Q: What surface does this 73-residue minibinder cover on its target, a response regulator from Cerasicoccus?

The target, possibly one domain of the protein: MQKILVIEPDKASRRTLQNLLSFMGYDEVAAADCQEALEIAAEQRVDIMLVNSSIPANECQNMRQLLFDAGIEVRIVAYAGSASAAKISQHVDDFLESPFIASALNQKIRLAV

The starting binder: SAERMQKFLKNSLKILKENPGSSEEFKELMKKPLRLGFKLFLEENPADSEEMKKIRKEIKKELEDLLKAVDDN

Structure prediction before any mutation:
């Protein structure tokens, strides 16, 4: 069972994505920002981070560097909900235009093997 | 399974109740996963028996009621 960490600042959106991922059969955990995500990834295995594109690109870049320095392997997939976020795409492994299309979400998660 | 779908709908209703007066952006965020979940439920549970046909219809009504509740929020 793959473990997915959702980084989503909006509490209602975060819980909605958690509910969907759980329904799809994924083990899931969530964070409001990259700092909380780093704390989680240091304490438990996380296979994939799904990051809201609204997260500032420099924050995502800093998180990626800290994960790399700690030897923590995790695939980072940014998603767009309501706005394009081209800058964050430079600092993630992949991009998902909508987390609400099952085939697209499963494709990006399976690529993290 | 019907149990996973019913839990999914129940959790979705809980999230909705905790976020009254929601924006149109949030309403779409709620509705898209619900429609997707129902589509996946139907694919996993084909209508190959009268019991399953009844269960599928019951889940559909629960979904429709929840989608209306989202729109009315």

A: It covers a mostly helical patch, running from the target's A12 and R15 past N19 to the nonpolar L20 and F23, with F100 and A102 alongside. Two binder helices lie against it. All structures and shifts in binding here come from computation, not measurement. Each mutant is built on and compared with the best design so far, the template.

Q: What does F26→L/G37→D do? In the binder's second helix, F26 rests on target A12 and G37 grazes target F23.

A: This mutant is predicted to bind worse. It has no reliable placement on the target, so the cause is uncertain. Leucine may cover A12 less well, or aspartate's charge may sit badly beside the ring of F23.

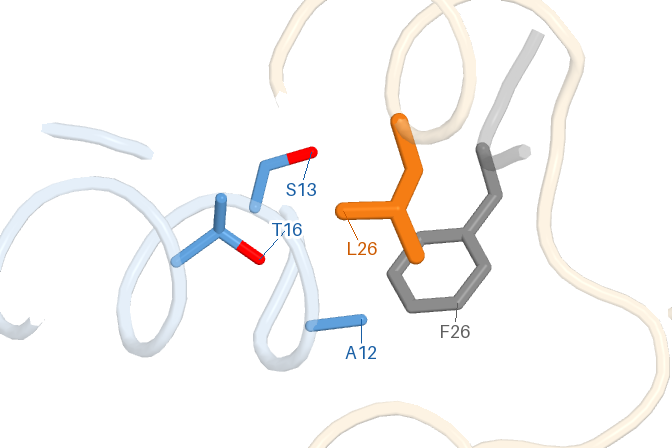
Binder F26→L near target A12, S13 and T16, with the old side chain gray, the new one orange and target residues blue. These views use one predicted model apiece and draw its polar contacts as dashes; some don't hold up in repeat predictions, and the text doesn't count them.

Q: What about E18→P/L29→M/L40→R? E18 forms a salt bridge with target R15, L29 meets target S13 and F100, and L40 meets target F23 and A102.

A: Predicted affinity falls, and the new contacts are uncertain. Proline may disturb the first helix, and arginine brings charge to a nonpolar patch, but the three effects cannot be separated.

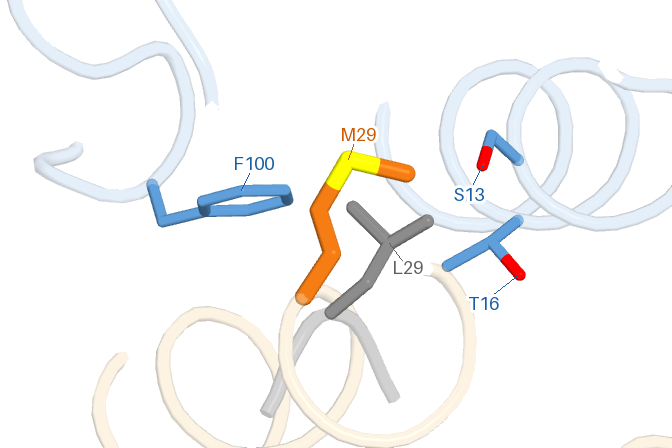
Binder L29→M, laid onto the template's pose, with target S13, T16 and F100.

Q: And F8→W/F26→M? F8, in the first helix, lies against target N19, L20 and F23, with a backbone hydrogen bond to that asparagine. F26 touches target A12.

A: The pair is expected to hurt. No dependable pose emerges; tryptophan may be too bulky, or flexible methionine a poor substitute for a flat ring.

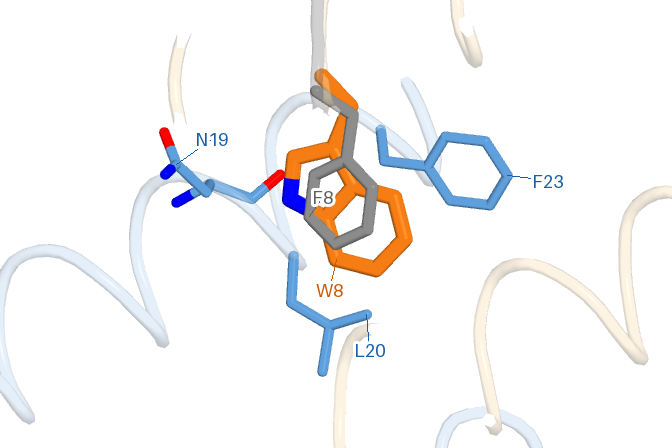
Binder F8→W beside target N19, L20 and F23.

Q: How does R4→K/E18→D fare? Both sit in the first helix, where R4 hydrogen-bonds to the backbone of target F23 and E18 pairs with target R15.

A: It is predicted to bind better and becomes the template. K4 keeps the hydrogen bond and also leans against F23, while D18 has no lasting target contact. The added packing may outweigh the lost salt bridge, though neither replacement appears alone.

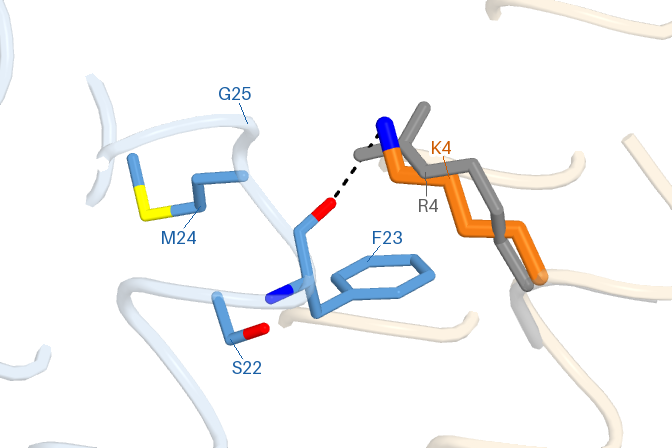
Binder R4→K with target S22, F23, M24 and G25.

Q: What happens with N19→T/E28→R/L40→I? The binder's own N19, in the loop between the helices, touches target A12. E28, in the second helix, has no steady partner on the target, and L40 meets target F23 and A102.

A: By the model, this mutant is far less likely to bind. Its position is unresolved, so contacts offer no explanation.

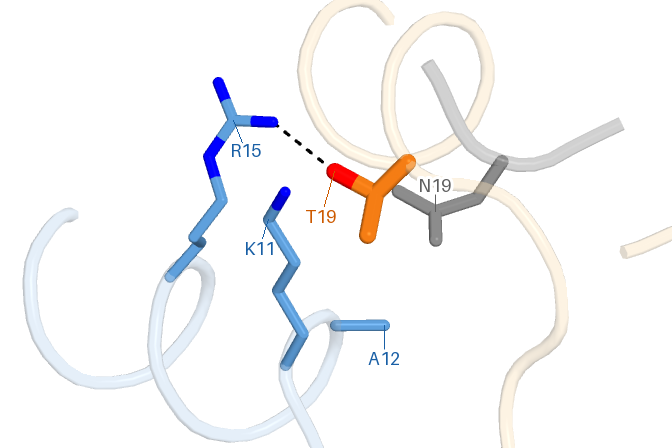
Binder N19→T near target K11, A12 and R15.

Q: And just N19→T/E28→R, changing the same loop contact with target A12 and the same unpartnered glutamate?

A: Predicted affinity again falls steeply, with no trustworthy pose. The loss therefore does not require L40→I. Reversing the charge at binder position 28 might upset the helix's electrostatics, but this pair cannot separate that from the loop change.

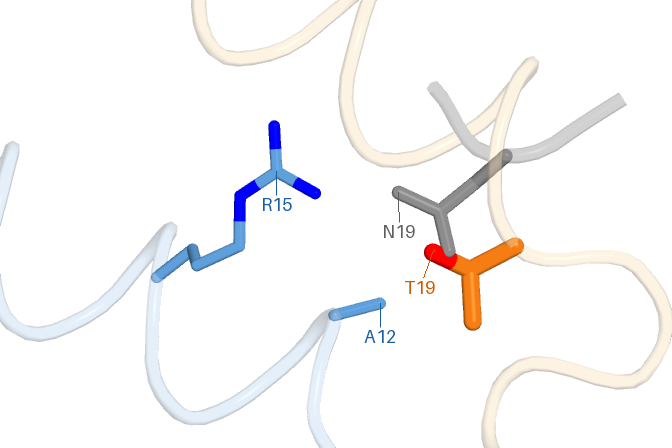
Binder N19→T beside target A12 and R15.

Q: What of K4→R/M5→D/I15→V, all in the first helix? K4 hydrogen-bonds to target F23, both K4 and M5 lie against that residue, and I15 rests on target R15.

A: These are predicted to be highly damaging, and the binder's placement is unclear. Arginine only restores the starting residue, so suspicion falls more on burying aspartate against F23 or shortening the side chain that reaches R15.

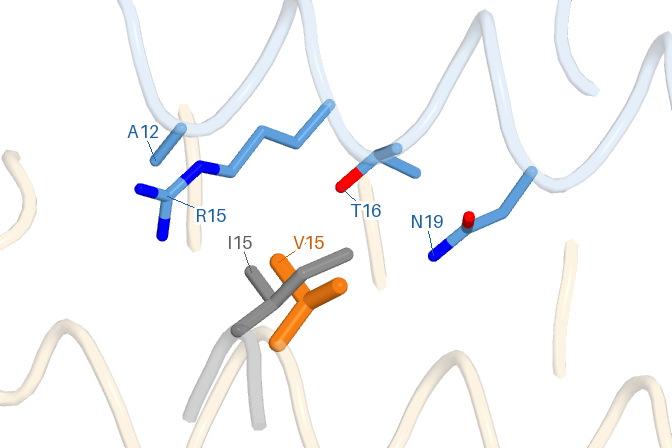
Binder I15→V with target A12, R15, T16 and N19.

Q: How about I15→Y/F26→L/K32→Q? I15 contacts target R15, F26 target A12, and K32, in the second helix, target F100.

A: The mutant is predicted to bind far worse, with no reliable contacts to inspect. Tyrosine may crowd the target helix, and glutamine offers F100 less hydrocarbon than lysine does. F26→L features in a second loss, though again in company.

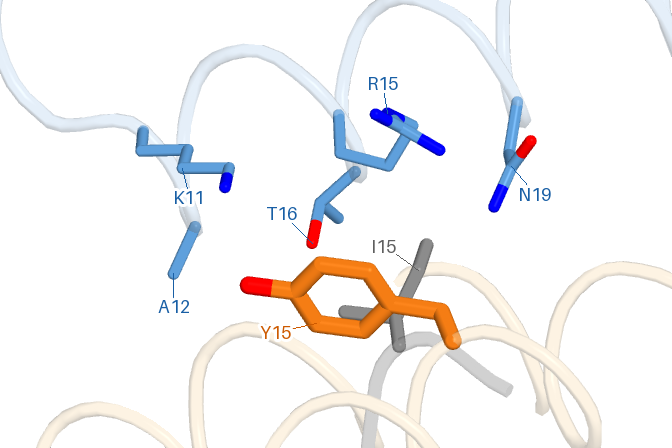
Binder I15→Y among target K11, A12, R15, T16 and N19.

Q: What does F8→L/I15→L/N19→P give? In this template, F8 engages target N19 and F23, I15 meets target R15, and binder N19 meets target A12.

A: It gives a large drop in predicted affinity and no settled pose. Both leucines preserve nonpolar character but change shape, which may spoil the fit, and proline could constrain the loop.

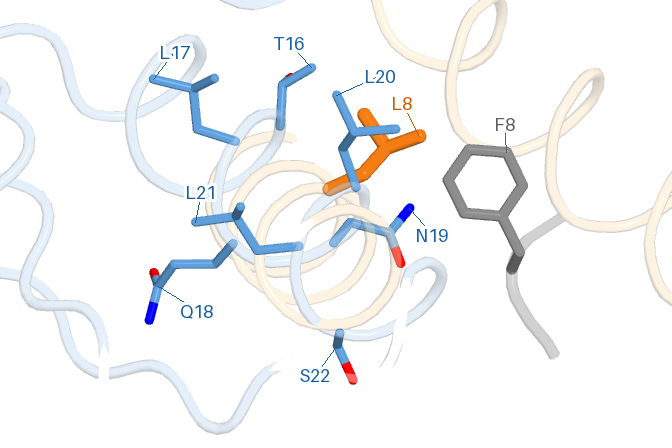
Binder F8→L, overlaid on the template's pose, with the target stretch from T16 to S22.

Q: And K4→E/F8→G/L40→I? All three old residues touch target F23, with F8 also reaching target N19 and L40 target A102.

A: This set is expected to hurt badly. The model cannot place the binder with confidence, but glycine plausibly leaves a cavity and loosens the first helix. The charge reversal at binder position 4 may add to the cost.

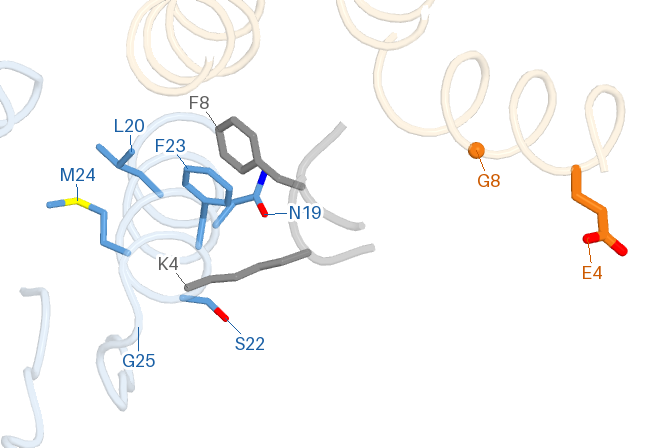
Binder K4→E/F8→G, laid onto the template's pose, near target N19, L20, F23 and M24.

Q: What about F8→R/F26→W, replacing the rings that lie on target N19 and F23 and on target A12, respectively?

A: Binding is much less likely, by the model, and no clear arrangement emerges. Arginine would put a charge beside nonpolar target residues, while tryptophan may not fit over A12.

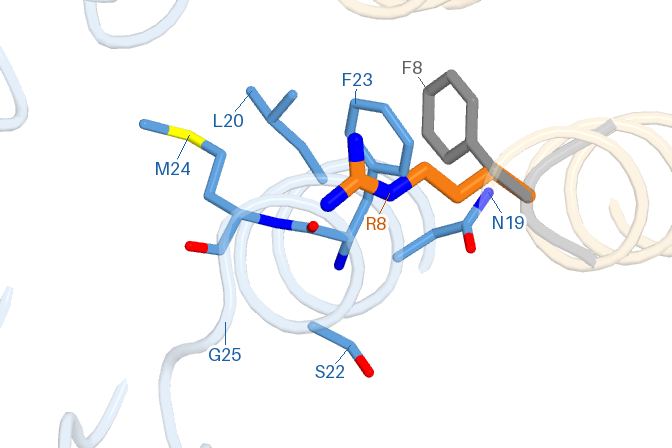
Binder F8→R, superposed on the template's pose, near target N19, L20, F23 and M24.

Q: How does K14→E/G37→A/L40→I do? K14, in the first helix, has no steady target contact in this template. G37 grazes target F23, and L40 meets target F23 and A102.

A: Predicted affinity rises, and all three replacements enter the template. A37 and I40 both sit against F23, though the contact from position 40 to A102 goes. E14 brushes target R15, binder D18 gains a salt bridge to it, and binder N11 settles against target N19. Alanine's methyl group may fill a gap, and trading a positive charge for a negative one probably suits R15. No single replacement can take the credit.

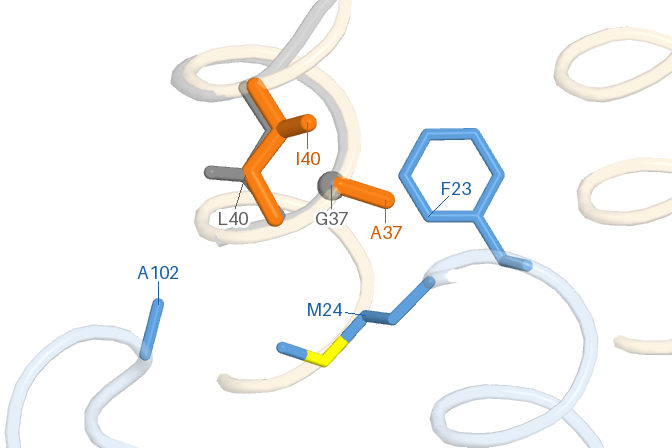
Binder G37→A/L40→I with target F23, M24 and A102.

Q: What follows from I15→L/P33→K? I15 rests on target R15, and P33, in the second helix, on target T16 and F100.

A: The pair is predicted to be very damaging, leaving no credible pose. Lysine may be too long and charged for proline's place, or position 15 may need isoleucine's branching.

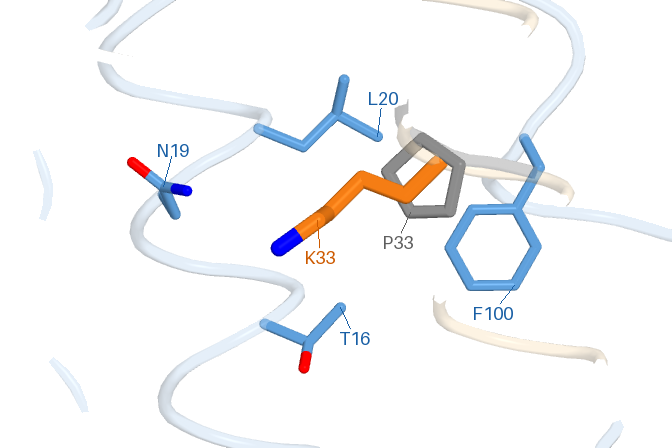
Binder P33→K beside target T16, N19, L20 and F100.

Q: And F8→L/S12→V? F8 lies across target N19, L20 and F23, and S12, a helical turn away, hydrogen-bonds to target N19.

A: This mutant is predicted to bind much worse. The binder shifts: L8 still touches N19 and F23 but loses L20 and the backbone hydrogen bond, and V12 makes no stable contact. Binder I15 gains target A12, while binder L29 leaves target T16. Valine has no hydroxyl and leucine is smaller than phenylalanine, so lost hydrogen bonding and thinner packing are both likely causes.

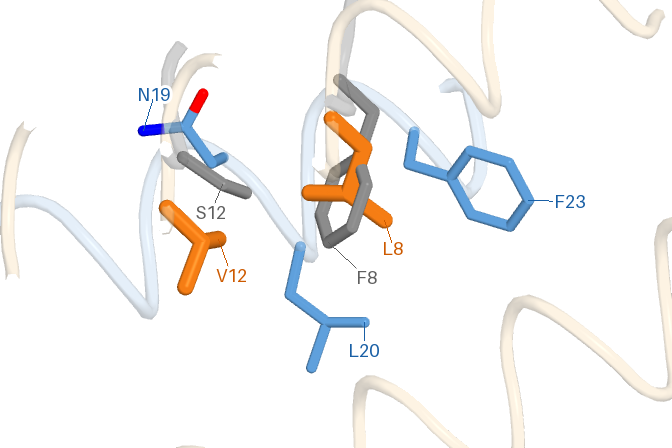
Binder F8→L/S12→V with target N19, L20 and F23.

Q: What does N19→T/P33→A do? Binder N19 now only skims target A12 and R15, and P33 contacts target T16 and F100.

A: It is predicted to be advantageous and becomes the template. T19 rests on A12, and A33 meets target L20 instead of proline's partners. Binder I15, F26 and M30 gain contacts with target A12, S13 and T16, respectively. Removing a proline from the helix may let it seat more closely, although threonine may contribute too. Since N19→T is accommodated here, E28→R looks the likelier cause of the earlier losses, allowing for the different template.

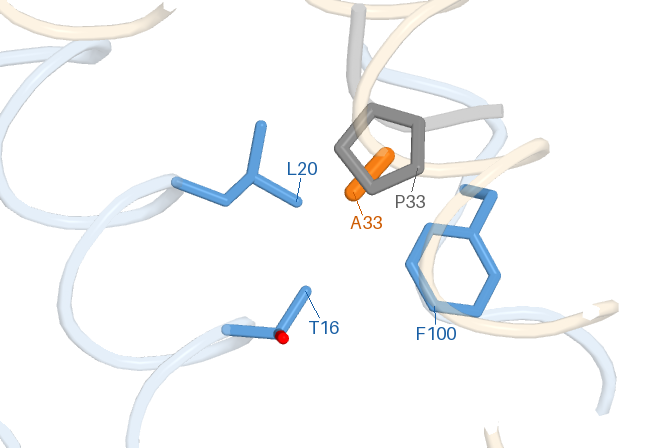
Binder P33→A near target T16, L20 and F100.

Q: How about F8→L/A33→L? F8 still spans target N19, L20 and F23, and A33 touches L20.

A: Predicted affinity falls sharply, and the template stays. The new contacts cannot be determined. Leucine might cover too little at position 8 and take too much room at position 33.

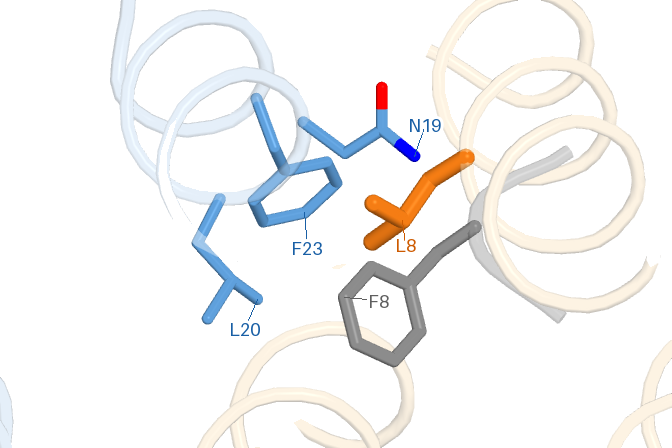
Binder F8→L beside target N19, L20 and F23.

Q: Which design is best overall?

A: The one carrying R4→K/K14→E/E18→D/N19→T/P33→A/G37→A/L40→I. It is predicted to bind far better than the start, and its interface is modelled with confidence.

Its sequence: SAEKMQKFLKNSLEILKDTPGSSEEFKELMKKALRLAFKIFLEENPADSEEMKKIRKEIKKELEDLLKAVDDN

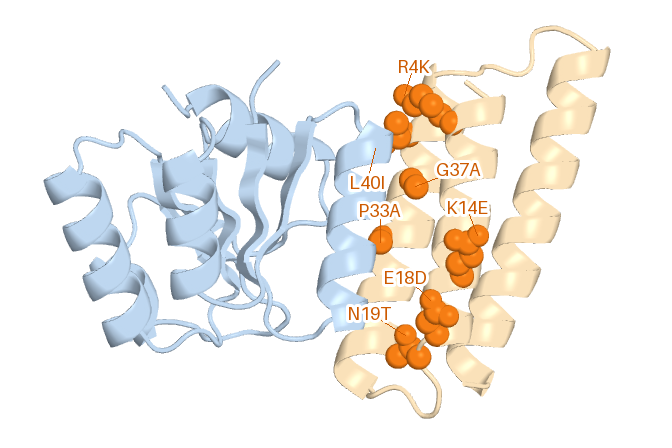
The whole final complex, with the target pale blue, the binder pale orange and side chains that differ from the start as orange spheres.

Q: What does this target want from a binder?

A: The predictions favor a nonpolar collar around target F23, supplied by binder M5, F8, A37, I40 and the hydrocarbon part of K4, which also hydrogen-bonds to the target backbone. Along the second helix, binder L29, K32 and L36 cover target F100, while a small alanine at 33 joins F8 and L36 on target L20.

They also favor matched polar partners: binder N11 and S12 to hydrogen-bond with target N19, and acidic residues at 14 and 18 near target R15. Binder I15, T19 and F26 close around target A12.

Every mutant replacing binder F8, I15 or F26 is predicted to bind worse, even with similar side chains, though always alongside other replacements. With the same caution, the predictions favor keeping S12 and E28, and avoiding long side chains at 33, proline at 18 or 19, and charges at 5, 8, 37 or 40, which face target F23.